Biochemist: The target is the acidic phospholipase A2 homolog textilotoxin C chain from Pseudonaja textilis: NLIQFSNMIKCTIPGSQPLLDYANYGCYCGPGNNGTPVDDVDRCCQAHDECYDEASNHGCYPELTLYDYYCDTGVPYCKARTQCQVFVCGCDLAVAKCLAGATYNDENKNINTGERCQ

The starting binder is a nanobody: EVQVVESGGGLVQPGGSLRLSCAASGFTANSEDIVYGWYRQAPGNQHERVAIIAPNIPPLYPDSVKGRFTISRDNAKNTGYLQMNSLKSEDTAVYYCAATHPEENRPIYWGQGTQVTVSS

How does it sit?

Structural biologist: Every structure and binding effect here is computed, not measured. Numbering runs sequentially along each chain, without an antibody scheme. The binder's framework Y39 and W110, with I108 in CDR3, gather around target Y61 and L64. Framework R49 forms a salt bridge with target E63. In CDR2, I52 rests against target E63 and L64, and I57 against target L2 and I3. In CDR3, T100, P102 and R106 meet target L66, and R106 pairs with target D68.

Biochemist: That design is the current lead. Does it bind worse after A98M+P102Y?

Structural biologist: Yes, it is predicted to bind far worse. In CDR3, A98 grazes target L64 and P102 lies against target L66. Both replacements are larger and may crowd these leucines, but the candidate has no reliable pose to show it.

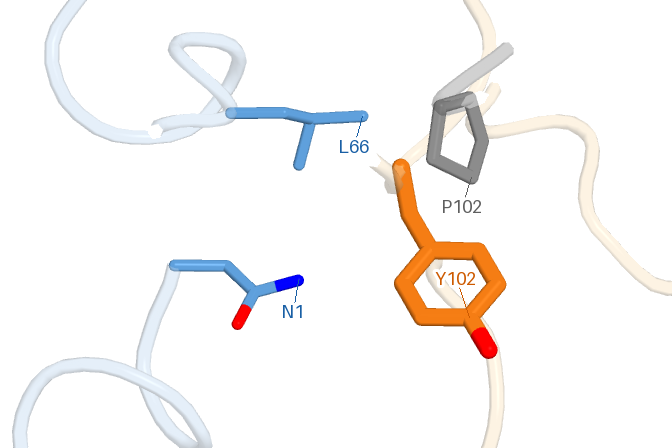
P102Y overlaid on the earlier pose, with the old side chain gray, the new one orange, and target N1 and L66 blue. Only one of the repeated predictions is pictured each time, with dashes for its possible hydrogen bonds; some don't hold up in repeat predictions, and the text doesn't count them.

Biochemist: Does G37N+N56D+R106S favour binding or disfavour it?

Structural biologist: It strongly disfavours predicted binding. G37 in CDR1 and N56 in CDR2 lightly touch target L64 and I3, respectively. Serine cannot keep R106's salt bridge, and aspartate adds negative charge against an acidic target. With no dependable pose, either explanation is tentative.

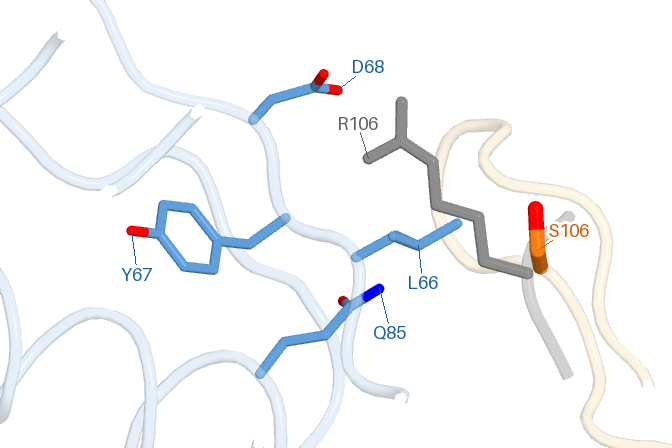
R106S overlaid on the earlier pose, near target L66 and D68.

Biochemist: Does G37Y+I57F+P102D enhance binding?

Structural biologist: No, modelled binding falls sharply, and the new contacts are uncertain. Tyrosine may not fit where glycine approaches target L64, and aspartate seems a poor partner for the target's nonpolar L66. The effect of I57F cannot be separated out.

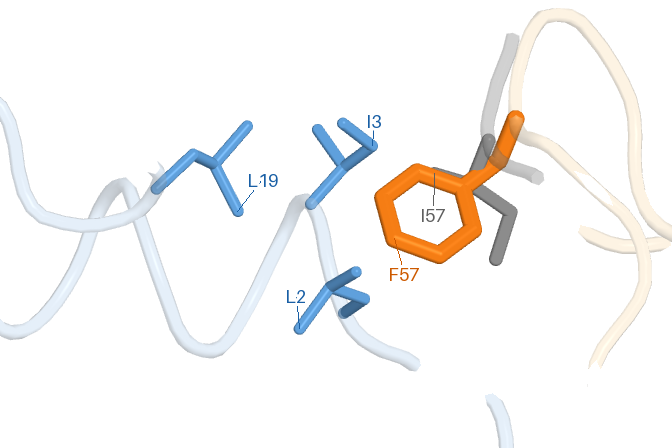
I57F overlaid on the earlier pose, near target L2, I3 and L19.

Biochemist: What is expected of Y36L+T100R+R106P against the current lead?

Structural biologist: Binding is likely much impaired, with no convincing placement. Y36 in CDR1 has no steady contact to lose, but T100 and R106 both sit against target L66. Arginine may overfill threonine's space, while proline removes a charge and constrains the backbone.

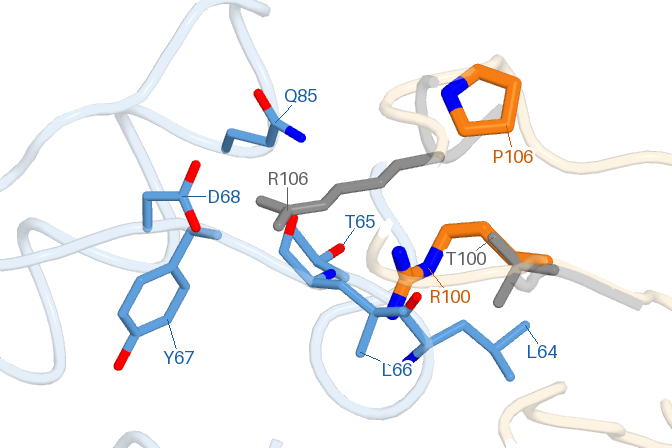
T100R+R106P overlaid on the earlier pose, near target L64, L66 and D68.

Biochemist: Is the binder worse after N56I+L60Y+R106T?

Structural biologist: Yes, far worse by prediction. In CDR2, N56 only brushes target I3, and L60 target E63. Losing R106's attraction to target D68 could contribute, as could the added CDR2 bulk, but the pose is unresolved.

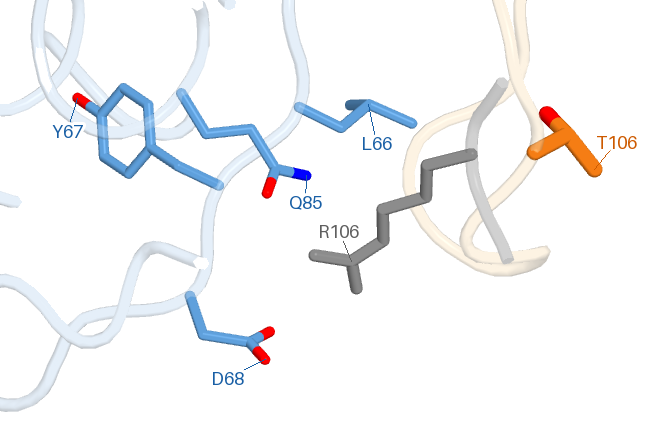
R106T with target L66, Y67, D68 and Q85.

Biochemist: Does I52A+R106K favour binding or disfavour it?

Structural biologist: The prediction disfavours it and offers no firm pose. Alanine probably gives up I52's packing against target E63 and L64. Lysine stays positive, but may not reproduce arginine's reach toward target D68.

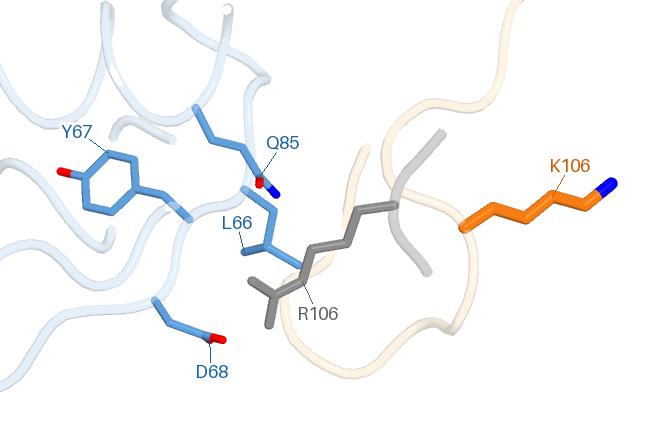
R106K with target L66, Y67, D68 and Q85.

Biochemist: Does I52R+H101I enhance binding?

Structural biologist: No, it greatly reduces computed binding. H101 in CDR3 only skims target L66. Arginine at binder position 52 could attract target E63, but might also bury a charge beside target L64. The candidate's placement is too uncertain to tell.

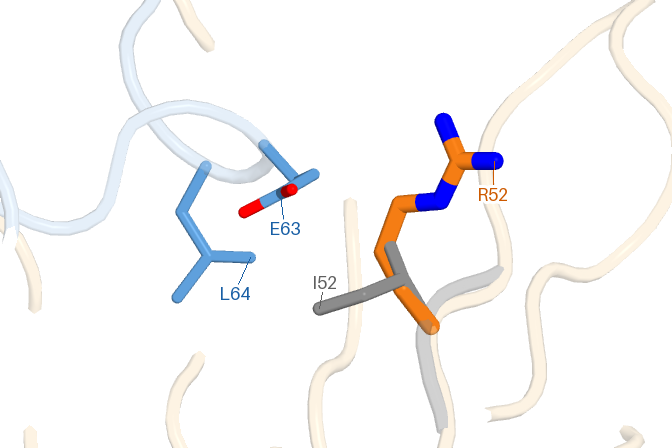
I52R overlaid on the earlier pose, near target E63 and L64.

Biochemist: What is the expected outcome of A29F+R106L?

Structural biologist: Likely comparable binding, so the current lead stays. Position 29 in CDR1 makes no steady contact either way. L106 loses the salt bridge and only grazes target L66. However, the pose shifts and binder V35 settles against target N1, I3 and L64, which may compensate.

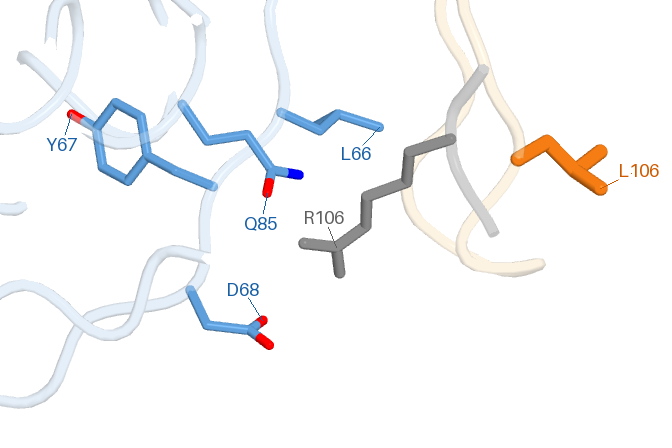
R106L with target L66, Y67, D68 and Q85.

Biochemist: Does P102L+R106T make a worse binder?

Structural biologist: Yes, it is predicted to bind worse, without a trustworthy pose. Both original residues contact target L66. Leucine remains nonpolar but lacks proline's rigidity, and threonine has no charge for target D68, so either could matter.

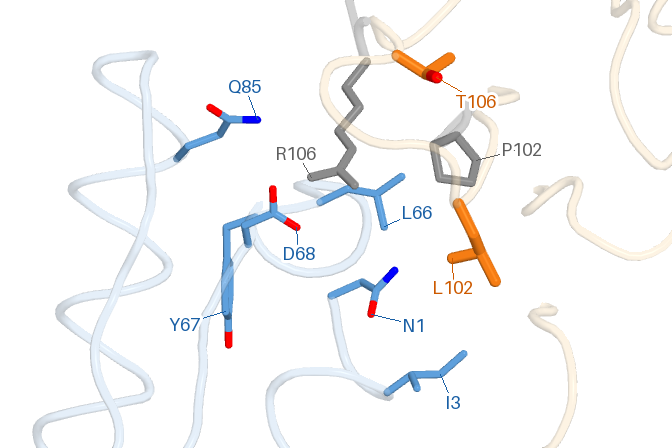
P102L+R106T with target N1, I3, L66 and D68.

Biochemist: Does S31T+R106L favour binding or disfavour it?

Structural biologist: It disfavours modelled binding, and no clear pose emerges. S31 in CDR1 has no steady target contact. R106L removes the salt bridge, as it does alongside A29F, so the contacts don't explain why this pairing fares worse.

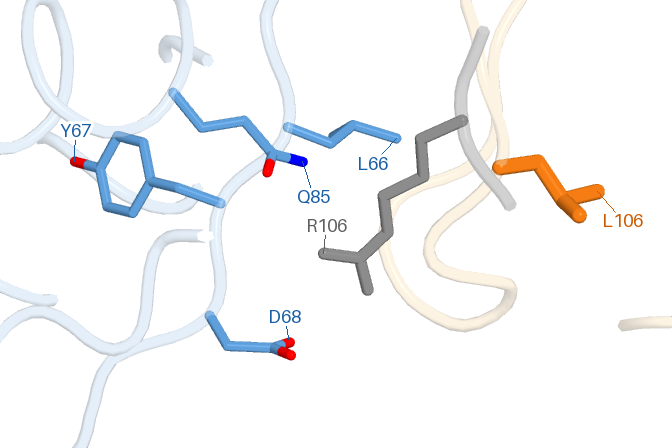
R106L beside target L66, Y67 and D68.

Biochemist: Does G37Q+H101R+P102Y enhance binding?

Structural biologist: No, predicted binding is much weaker. All three side chains grow, at positions facing target L64 or L66. Crowding is plausible, as is a mismatch between polar groups and leucines, though the new contacts cannot be assigned.

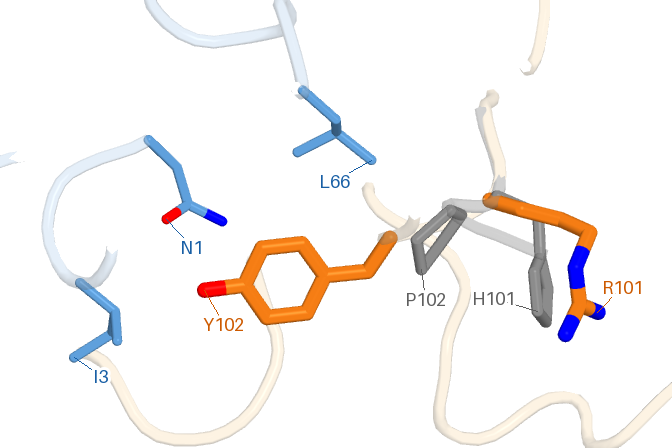
H101R+P102Y overlaid on the earlier pose, near target N1, I3 and L66.

Biochemist: How should L60F+R106K compare with the current lead?

Structural biologist: Binding is likely impaired, and the pose is doubtful. Phenylalanine adds a ring where L60 just reaches target E63, and lysine replaces the arginine paired with target D68. Keeping that positive charge seems insufficient in this combination.

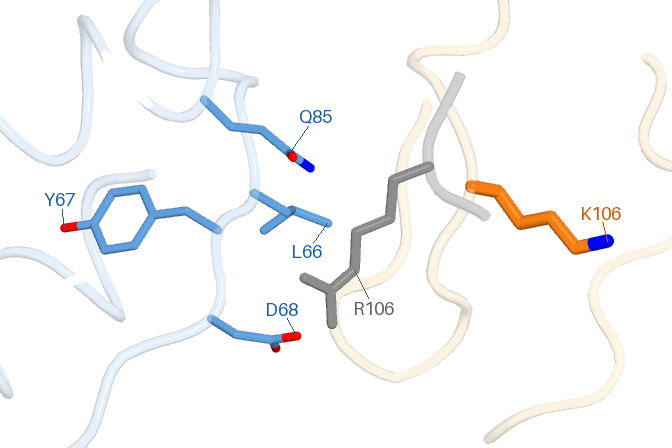
R106K beside target L66, Y67 and D68.

Biochemist: Is the binder worse after N56G+I57F+T100S?

Structural biologist: No, it is predicted to bind better and becomes the current lead. Binder position 56 trades a light touch on target I3 for one on L19. Where I57 meets target L2 and I3, F57 spans L2, S6 and L19, a helical surface that plausibly suits a broad ring. S100 keeps threonine's contact with target L66, adds packing against L64, and hydrogen-bonds to target N1 and the L64 backbone. Dropping a methyl group may let the hydroxyl approach more closely.

Elsewhere, binder V35 gains target I3 and L64, and binder H47 hydrogen-bonds to target Y61. Binder R49, I52 and P102 lose packing against target E63, L64 and L66, respectively. No single edit can take the credit.

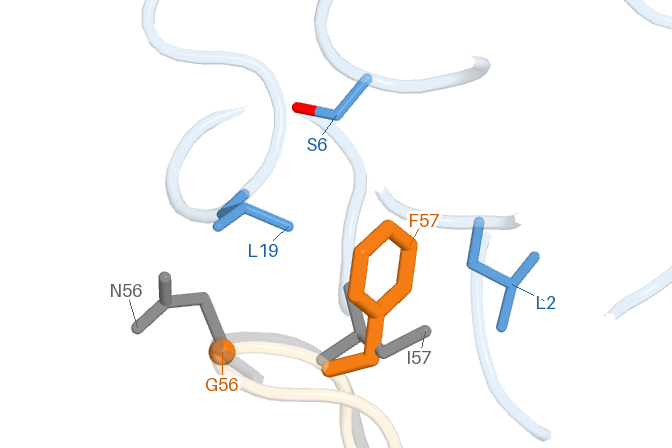
N56G+I57F with target L2, S6 and L19, the old binder overlaid on the new pose.

Biochemist: On that design, does G37R+R106Y favour binding or disfavour it?

Structural biologist: It strongly disfavours computed binding and leaves the pose unsettled. In the current lead, G37 grazes target L64 and R106 merely brushes target L66. Asparagine, tyrosine, glutamine and now arginine at binder position 37 all accompany large losses. That suggests little room there, though none is tested alone.

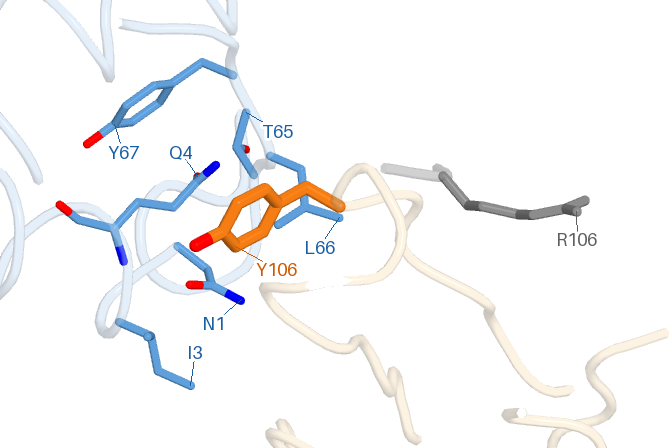
R106Y overlaid on the earlier pose, near target N1, T65, L66 and Y67.

Biochemist: Does N105G+P107E enhance binding?

Structural biologist: Yes, it enhances predicted binding, and both edits join the current lead. In CDR3, N105 lightly touches target D68 and P107 has no steady contact, whereas G105 and E107 both skim target L66. In CDR1, D33 gains packing against target I3, and V35 against target N1. Adding glycine and removing proline may free the loop and let the binder settle more closely.

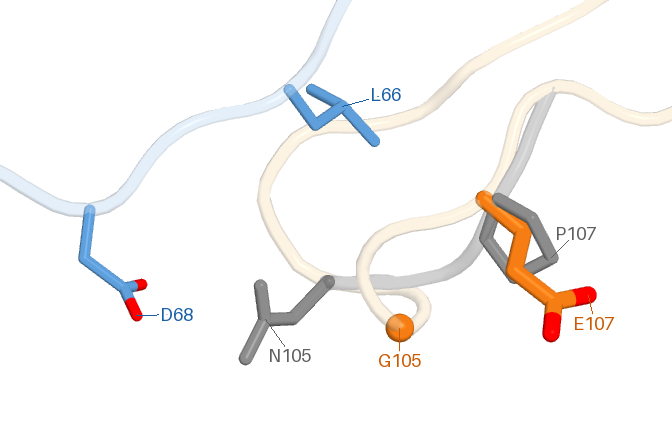
N105G+P107E with target L66 and D68.

Biochemist: What is expected of A29F+G105S+R106L?

Structural biologist: Binding is likely impaired, so the current lead stays. Binder position 29 still has no steady contact, and S105 loses glycine's light touch on target L66. R106 here pairs with target D68 while lying near the like-charged target R81. Leucine removes both interactions and rests against target L66. Binder D33, P58 and I108 also lose packing against target I3, A23 and T65, respectively, so the cost may be spread across the interface.

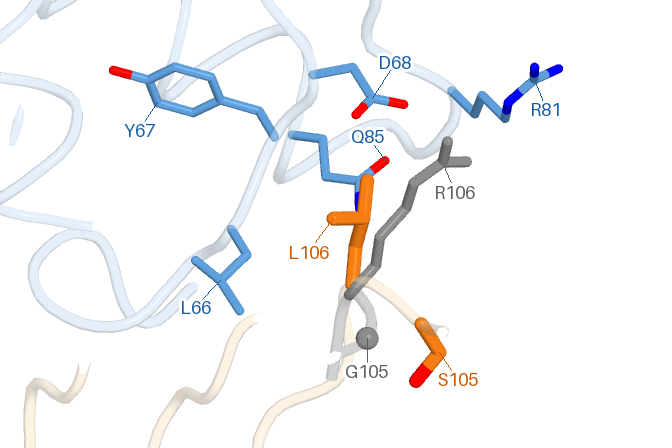
G105S+R106L with target L66, D68 and R81.

Biochemist: Which design is best overall?

Structural biologist: The one carrying N56G+I57F+T100S+N105G+P107E, predicted to bind far better than the start, with moderate confidence in its interface: EVQVVESGGGLVQPGGSLRLSCAASGFTANSEDIVYGWYRQAPGNQHERVAIIAPGFPPLYPDSVKGRFTISRDNAKNTGYLQMNSLKSEDTAVYYCAASHPEEGREIYWGQGTQVTVSS

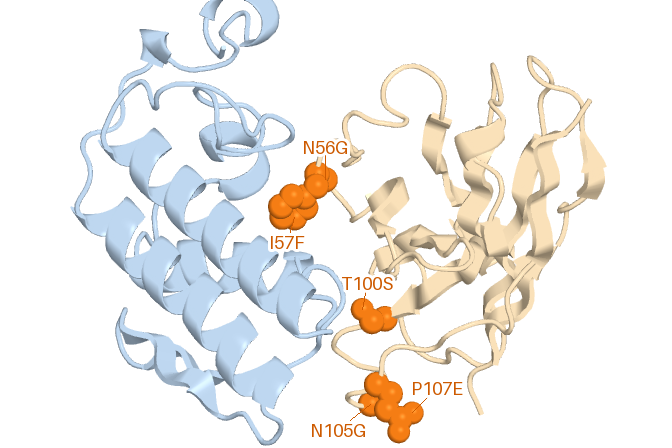
The final complex, with the target pale blue, the binder pale orange, and side chains differing from the start as orange spheres.

Biochemist: What does this target want from a binder?

Structural biologist: The predictions favour nonpolar coverage of two patches. Binder Y39, I108 and W110 supply aromatic and branched side chains around the target's Y61 and L64 loop. Binder F57 lays a ring across target L2, S6 and L19, while V35 links the patches through target I3 and L64. Polar anchors complete the fit: the binder's small S100 hydrogen-bonds to target N1 and the L64 backbone, and its R49 and R106 pair with target E63 and D68.

They also favour binder G56, G105 and E107, within their combinations. They weigh against enlarging binder G37, replacing I52 or P102, putting arginine at 100 and, usually, replacing R106. Because every candidate combines edits, each of those cautions is an inference.